Researcher: The target is a dodecin domain-containing protein.
Target sequence: MQIKVVELIGESNDNWNDAVQQAVKQASRTIPNITGVEVYNLTAGVSAGRLTEYKANVKIAYSDETSL
Starting nanobody, numbered sequentially from its first residue: QVQLVESGGGSVQAGGSLRLSCAASGNTSSILFMGWFRQAPGKEREGVAALLPGFGNTYYADSVKGRFTVSLDNAKNTVYLQMNSLKPEDTALYYCAALLLSKVFFILDRDGYDYWGQGTQVTVSA

A model of the two together, with the target as the first chain:
Amino acid sequence: MQIKVVELIGESNDNWNDAVQQAVKQASRTIPNITGVEVYNLTAGVSAGRLTEYKANVKIAYSDETSL
Amino acid sequence: QVQLVESGGGSVQAGGSLRLSCAASGNTSSILFMGWFRQAPGKEREGVAALLPGFGNTYYADSVKGRFTVSLDNAKNTVYLQMNSLKPEDTALYYCAALLLSKVFFILDRDGYDYWGQGTQVTVSA
Repeated sequence: MQIKVVELIGESNDNWNDAVQQAVKQASRTIPNITGVEVYNLTAGVSAGRLTEYKANVKIAYSDETSL
Repeated sequence: QVQLVESGGGSVQAGGSLRLSCAASGNTSSILFMGWFRQAPGKEREGVAALLPGFGNTYYADSVKGRFTVSLDNAKNTVYLQMNSLKPEDTALYYCAALLLSKVFFILDRDGYDYWGQGTQVTVSA
């Protein structure tokens, strides 16, 4: 089994949970065997005193071998 | 904060099908993944399938790929596990589980899941 990692940024207008889900969804489009996620940064913009543009920086772990 | 109730277990012959249900209630908007796990006698609880509720993406253990399908009914907050071509090796207590956002998690690893149902028994006869 070989573990590989890619980094992505998920974005959401709603919250950080959704931002993480967006990142995992996008990774899943090209990576068939995602095994783990590290959320290493959560940020947001500020507009008119409110949090906006939620972003999640994630590392997506996946495996090239599915049977161990 | 999140309650999960499984149903649909039972006994079938090898080659048969069953559909498990997991009804979620409480703060379901905080759920990042819904997962199905199983525990056979004398074995550790293992991940079977998981679903990303917001977008419906699915993940499967190799041992069930092509035979099991996880799906979501958003209107009912209910996750299903359709189990086809069942084998005696699928005999286990099946658990529904919910994973909330955390810093590091593995999609089919029981240690990352925060809330669990009571389990529903599936028995597959040769």
The structures and the outcomes we discuss are all computed by a structure prediction model and scored on its interface; no assay stands behind them.

Researcher: The first round is L32D, in CDR1. What does Leu32 touch in the starting design?

Modeller: Nothing that can be named. The model does not settle on one way of docking the starting nanobody, so Leu32 has no dependable contacts. With L32D, binding is predicted to be impaired, and the starting design stays the incumbent. Asp32 has no reliable placement either. The mutation replaces a greasy side chain with a negatively charged one, which may suit this loop poorly, but no contacts are there to confirm it.

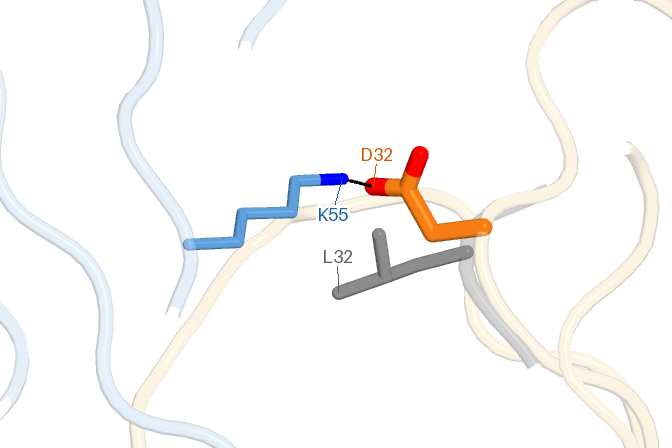
Close-up of L32D, with the old binder laid onto the new pose: old side chain gray, new one orange, target residue Lys55 blue. Only one of the repeated predictions is pictured each time, with dashes for its possible hydrogen bonds; the text counts only contacts that most of the models share.

Researcher: Now N57W, in CDR2, still on the starting design. It trades a mid-sized polar side chain for a large aromatic one. What was Asn57 doing?

Modeller: Its role is as unclear as that of Leu32, because the incumbent's docking is unsettled. The predicted effect of N57W is negative, and the mutation is not kept. Trp57 gains no trustworthy contact. Its bulk could be a problem, but the model gives too little to explain the result.

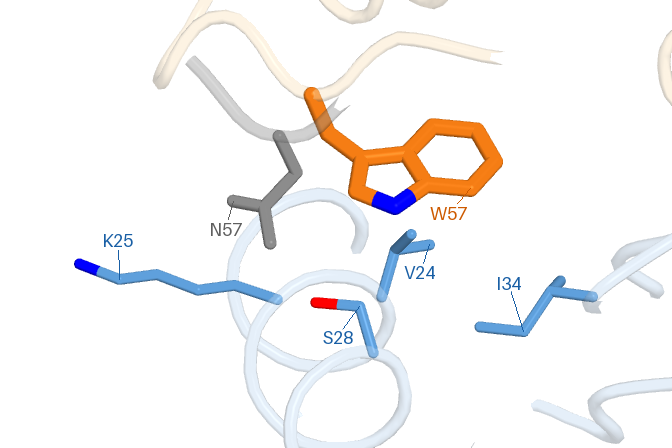
Close-up of N57W, with target residues Val24, Lys25, Ser28 and Ile34.

Researcher: Next is V104Q, in the long CDR3 loop. Val104 is small and hydrophobic, and it too has no dependable contacts. Does a polar side chain change anything?

Modeller: It does: the modelled interface improves, and V104Q becomes the incumbent. The model now places the nanobody with confidence, and Gln104 lightly touches the target's Val37 and Glu38, both on a strand. A likely reason is that a polar side chain is more at ease than valine beside a charged glutamate, although the contact is slight.

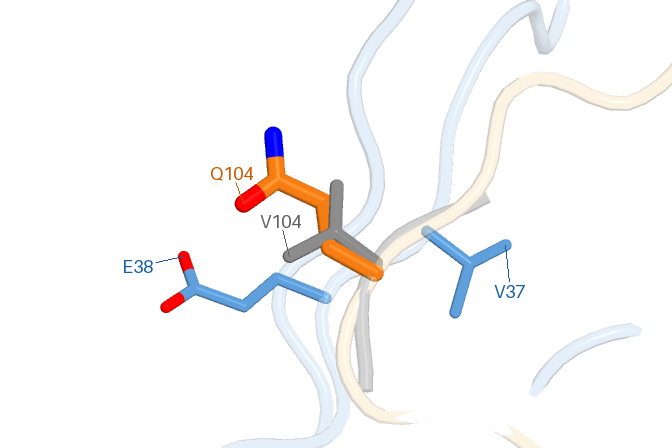
Close-up of V104Q, with target residues Val37 and Glu38.

Researcher: With a pose to work from, consider G54Y in CDR2. Gly54 has no side chain and only grazes Gln21 on a target helix. What happens when a tyrosine goes there?

Modeller: The variant is much less likely to bind, by the model, so Gly54 stays. The confident docking disappears, and the contact with Gln21 goes with it. Tyrosine is far larger than glycine, and the space next to the helix is probably too tight for it.

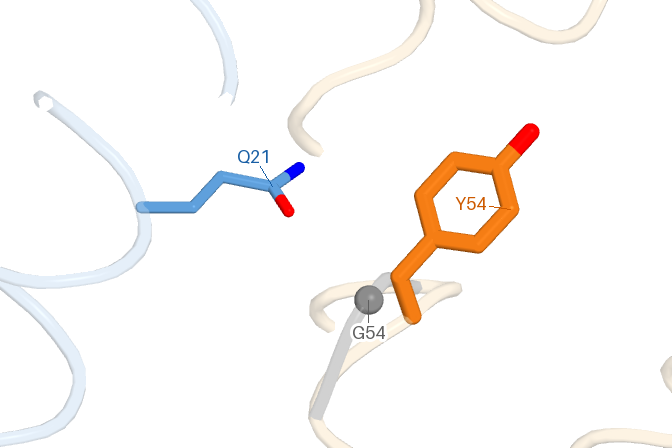
Close-up of G54Y, with the variant laid onto the earlier design's pose and target residue Gln21.

Researcher: Back to CDR3 for F106L. In the incumbent, the ring of Phe106 lies against the target's Thr35 and Gly36, at the start of the strand. Leucine is also hydrophobic. Is that enough?

Modeller: Not in this prediction. The modelled interface deteriorates sharply, and the incumbent is unchanged. Leu106 has no reliable contacts, since the docking itself is lost. Leucine keeps the greasy character but not the flat aromatic ring, so the ring is probably what matters against Thr35 and Gly36.

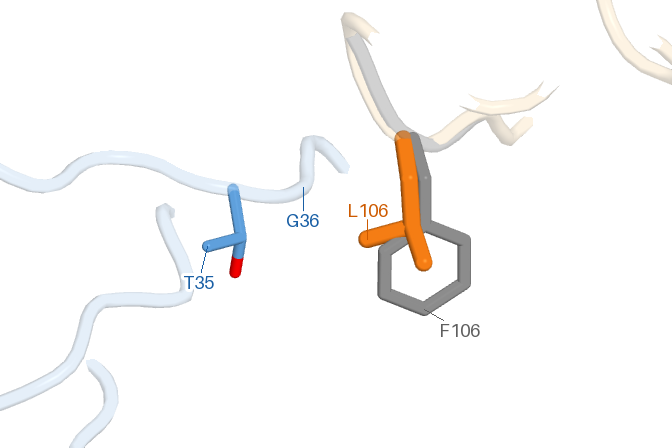
Close-up of F106L, with the variant laid onto the earlier design's pose and target residues Thr35 and Gly36.

Researcher: What about F55T, in CDR2? Phe55 sits over the helix, against Gln21, Gln22 and the carbon chain of Lys25.

Modeller: F55T is predicted to impair binding, and Phe55 remains. The smaller, more polar threonine leaves the model without a settled pose, so none of the three helix contacts can be counted on. The likely cause is the loss of a broad hydrophobic surface that covered several helix residues at once.

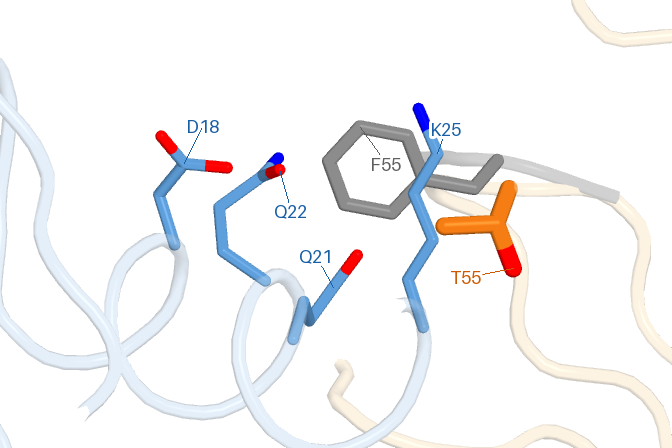
Close-up of F55T, with target residues Asp18, Gln21, Gln22 and Lys25.

Researcher: S30N looks gentler. Ser30 is in CDR1 and makes only a light contact with the target's Asn17. Both side chains are polar and uncharged.

Modeller: Gentle as it looks, the predicted effect is strongly negative, and the incumbent keeps its serine. Asn30 has no dependable contact, and the docking as a whole is no longer settled. Since polarity hardly changes, the extra size of asparagine is the likelier cause. So light a contact does not really explain so large a drop.

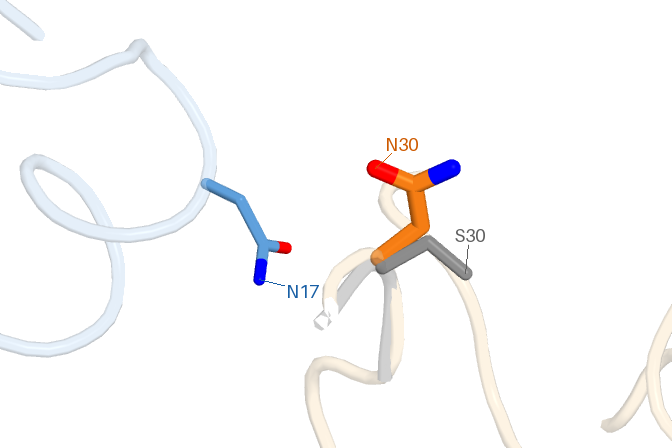
Close-up of S30N, with target residue Asn17.

Researcher: Position 106 comes up again, this time as F106P. The incumbent still has Phe106 against Thr35 and Gly36. How does proline do?

Modeller: Much worse than the incumbent, by the model, so Phe106 stays. No trustworthy pose remains. Proline, like leucine, has no aromatic ring to lay against Thr35 and Gly36. It also makes the backbone stiffer, which may add to the trouble in this loop.

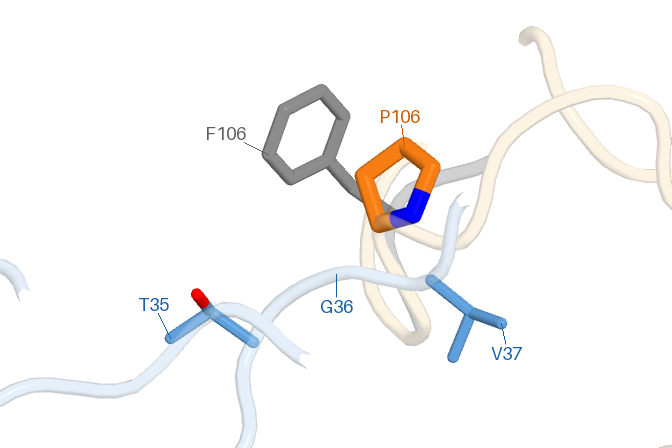
Close-up of F106P, with the variant laid onto the earlier design's pose and target residues Thr35, Gly36 and Val37.

Researcher: Then K103R, also in CDR3. Lys103 bonds to the target's Val39 twice: backbone to backbone, and from its side chain to the Val39 backbone. Arginine keeps the positive charge.

Modeller: This mutation is predicted to improve binding, and the incumbent now carries K103R along with V104Q. Arg103 keeps the backbone-to-backbone hydrogen bond with Val39, but the side-chain bond is no longer seen. On contacts alone one would not expect a gain, so the reason stays open.

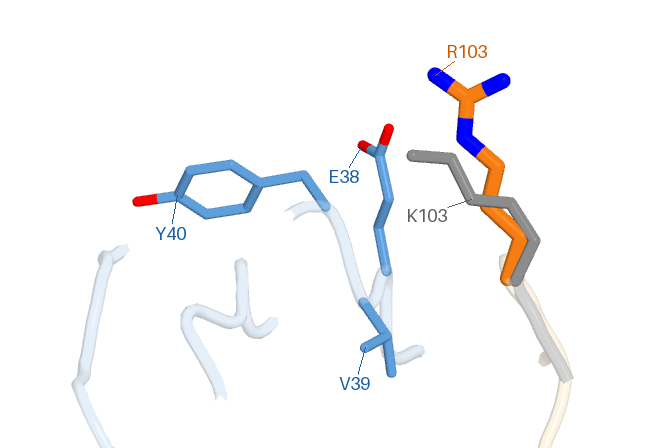
Close-up of K103R, with target residues Glu38, Val39 and Tyr40.

Researcher: F105I is next. Phe105 pairs with the target's Val37 through the backbone, and its ring rests on the Val37 side chain. Isoleucine is hydrophobic too, but not aromatic.

Modeller: The variant is less likely to bind, by the model, and Phe105 stays. Ile105 itself keeps both contacts with Val37. The changes are at its neighbors: Phe106 loses its hold on Thr35 and Gly36, while Leu101 picks up a contact with Trp16 on the helix. The smaller side chain probably lets the loop settle differently, at the cost of Phe106's position.

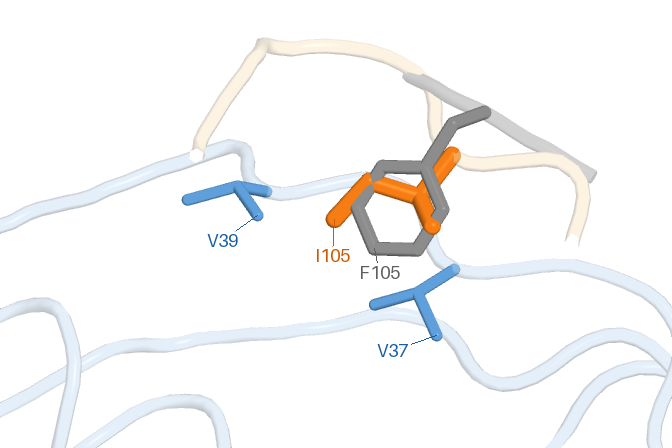
Close-up of F105I, with target residues Val37 and Val39.

Researcher: Back to CDR1 with L32Y. In the incumbent, Leu32 nestles among Asn17, Val20 and Gln21 on the helix, and its backbone hydrogen-bonds to Gln21. Can tyrosine fill that place?

Modeller: The prediction says no, by a wide margin, and the incumbent stands. The confident pose is lost, and Leu32's contacts with it. Tyrosine is bulkier and carries a polar hydroxyl, so it is probably a poor fit where a compact greasy side chain sat. The earlier L32D result agrees with a preference for leucine.

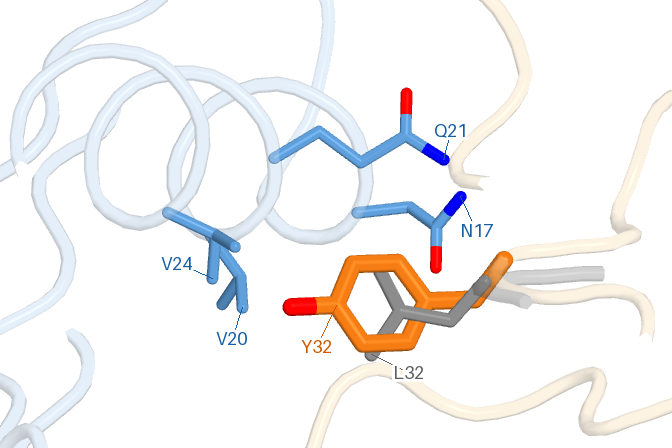
Close-up of L32Y, with the variant laid onto the earlier design's pose and target residues Asn17, Val20, Gln21 and Val24.

Researcher: I107N swaps a hydrophobic side chain for a polar one in CDR3. Ile107 leans on the target's Ile34, in a loop, and shares a backbone-to-backbone hydrogen bond with Thr35.

Modeller: The modelled interface deteriorates badly, so Ile107 is retained. Neither the contact with Ile34 nor the bond with Thr35 survives in a dependable pose. Asparagine is a weak partner for a greasy residue like Ile34, which is the likely reason.

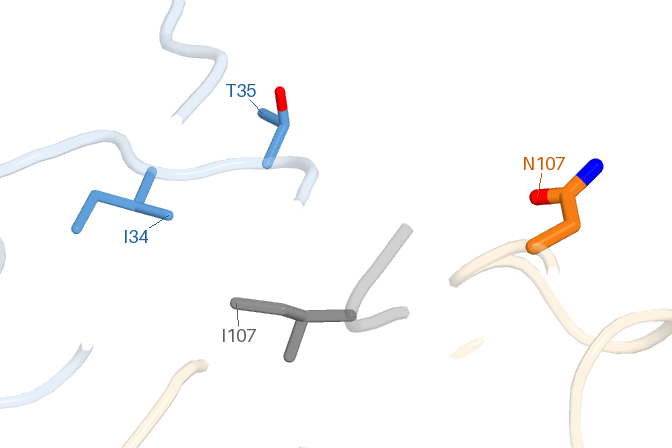
Close-up of I107N, with the variant laid onto the earlier design's pose and target residues Ile34 and Thr35.

Researcher: F55Q returns to position 55, where the phenylalanine still covers Gln21, Gln22 and Lys25. Glutamine is longer than threonine and could in principle hydrogen-bond to polar neighbors.

Modeller: Even so, a large loss of binding is predicted, and the incumbent keeps Phe55. Gln55 has no reliable contacts. Both polar replacements fare poorly here, which suggests that this patch of helix, polar residues included, is better covered by a hydrophobic ring.

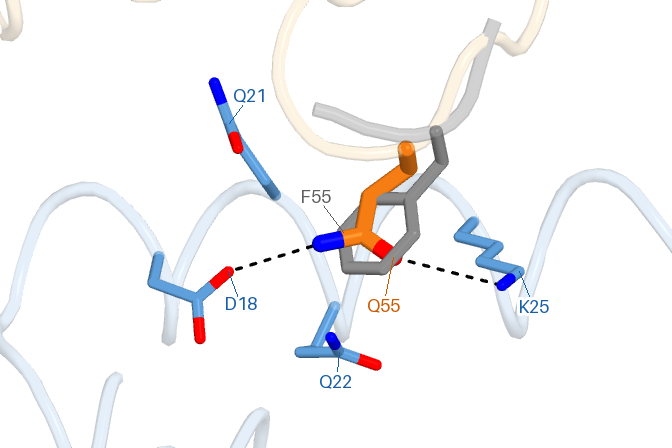
Close-up of F55Q, with target residues Asp18, Gln21, Gln22 and Lys25.

Researcher: Position 54 also comes back, with G54N. In the present incumbent, Gly54 offers a backbone hydrogen bond to Gln21 and nothing from a side chain.

Modeller: The predicted effect is strongly positive, and G54N joins the incumbent. Asn54 keeps the backbone bond to Gln21, rests against that residue, and adds a hydrogen bond to Asp18. Next to it, Pro53 now touches Gln21 as well, while Leu32 gives up its backbone bond there. Asparagine is probably small enough to fit and polar enough to satisfy Asp18.

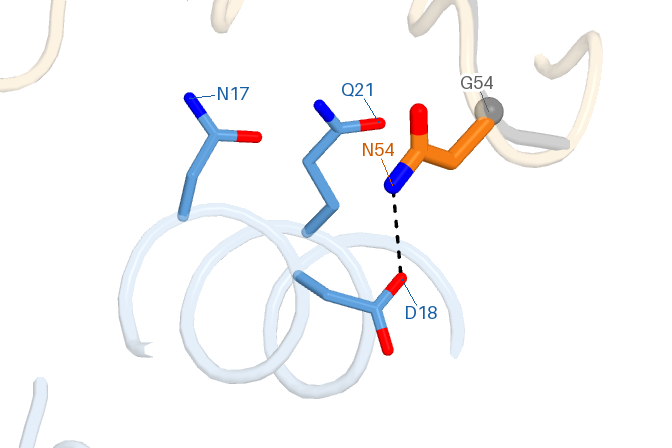
Close-up of G54N, with target residues Asn17, Asp18 and Gln21.

Researcher: How about Q104M? Gln104 came in with V104Q and still has only a light touch on Val37 and Glu38. Methionine is similar in length, but hydrophobic.

Modeller: Q104M is predicted to impair binding, so Gln104 stays. Met104 actually sits more firmly against Glu38, yet the prediction is worse. The likely reason is that a greasy side chain gains little from a charged partner. That also fits the earlier preference for glutamine over valine.

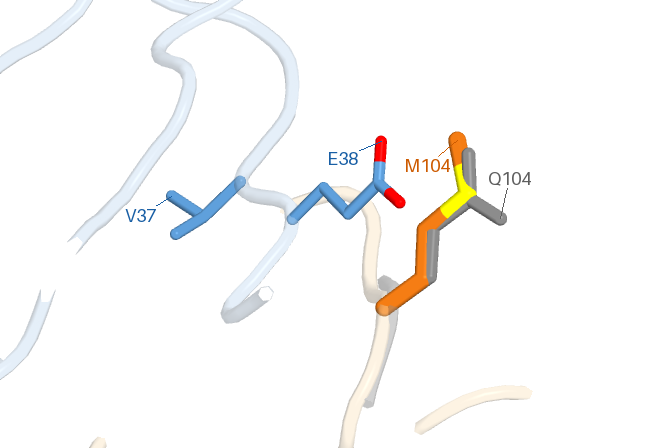
Close-up of Q104M, with target residues Val37 and Glu38.

Researcher: N54Y puts tyrosine at position 54 again, now in place of an asparagine that bonds to Asp18 and Gln21 and rests on Gln21.

Modeller: Binding is again predicted to suffer heavily, and Asn54 is kept. The settled pose is gone, and with it every contact Asn54 made. As with G54Y, tyrosine's bulk is the probable obstacle.

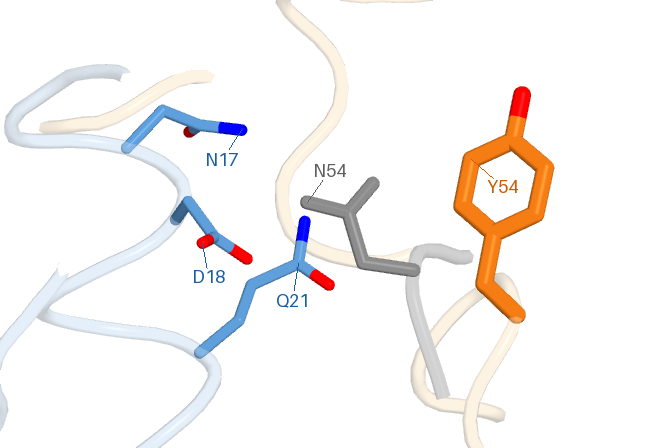
Close-up of N54Y, with target residues Asn17, Asp18 and Gln21.

Researcher: And N54K? Asn54 has the same contacts as before, and lysine brings a positive charge close to the acidic Asp18.

Modeller: The charges do meet: Lys54 forms salt bridges with Asp14 and Asp18 and keeps its backbone bond to Gln21. The variant is nonetheless far less likely to bind, by the model, and the incumbent holds. Around it, Ile31 loses its backbone bond to Gln21, and Pro53 no longer touches that residue. The longer side chain may disturb its neighbors, though the contacts do not fully account for so large a drop.

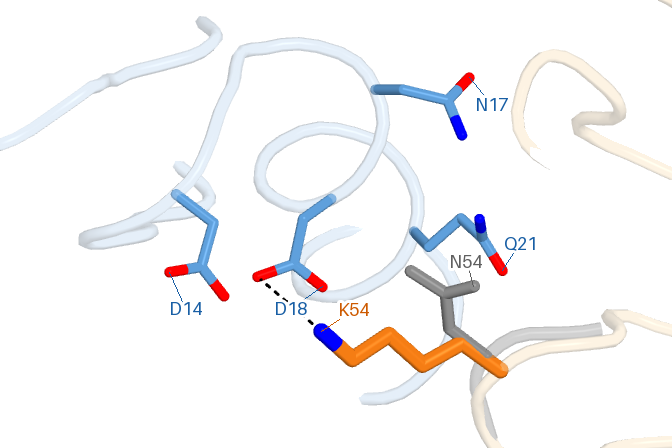
Close-up of N54K, with target residues Asp14, Asn17, Asp18 and Gln21.

Researcher: Which design stands at the end?

Modeller: The incumbent with V104Q, K103R and G54N. Its predicted gain over the starting design is large, and its modelled interface is confidently placed.
Final design: QVQLVESGGGSVQAGGSLRLSCAASGNTSSILFMGWFRQAPGKEREGVAALLPNFGNTYYADSVKGRFTVSLDNAKNTVYLQMNSLKPEDTALYYCAALLLSRQFFILDRDGYDYWGQGTQVTVSA

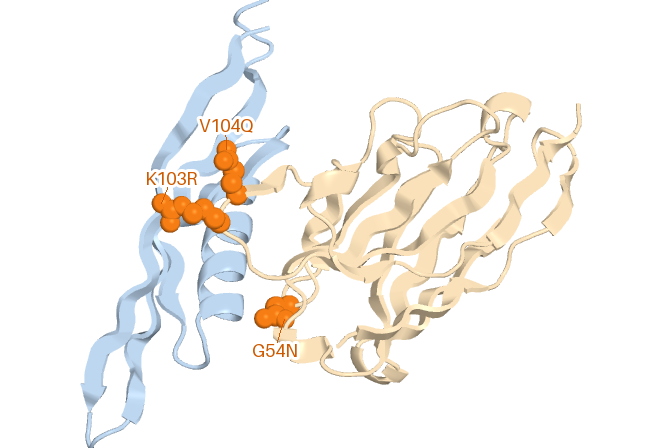
The whole final complex, with the target pale blue, the binder pale orange, and the side chains that differ from the start shown as orange spheres.

Researcher: So what does this target want from a binder?

Modeller: The predictions favor a binder that covers two surfaces: the helix around Asn17 to Lys25, and the stretch from Ile34 to Val39. On the helix, positions 32 and 55 call for hydrophobic side chains, a leucine and a phenylalanine. Polar or charged replacements do poorly in both places, and tyrosine does not suit position 32. Position 54 wants something small and polar that can reach Asp18. Asparagine does better than glycine there, while tyrosine and lysine both cost a great deal, so a salt bridge alone is no guarantee. Serine is favored at position 30, though the reason is unclear.

Along the strand, CDR3 pairs through its backbone with Thr35, Val37 and Val39, and its side chains support that pairing. Phenylalanine is preferred at 105 and 106, and isoleucine over asparagine at 107, beside Ile34. At 104, near Glu38, polar glutamine is favored over valine and methionine. Arginine is preferred to lysine at 103, for reasons the contacts do not show.

The things to avoid are bulk at position 54, polar side chains where the loops cover greasy or mixed patches, and the loss of the aromatic rings in CDR3. Leu52, against Gln21, Val24 and Lys25, and Tyr59, bonded to Ser28, also contribute contacts in the final model, but neither was varied, so their importance remains untested.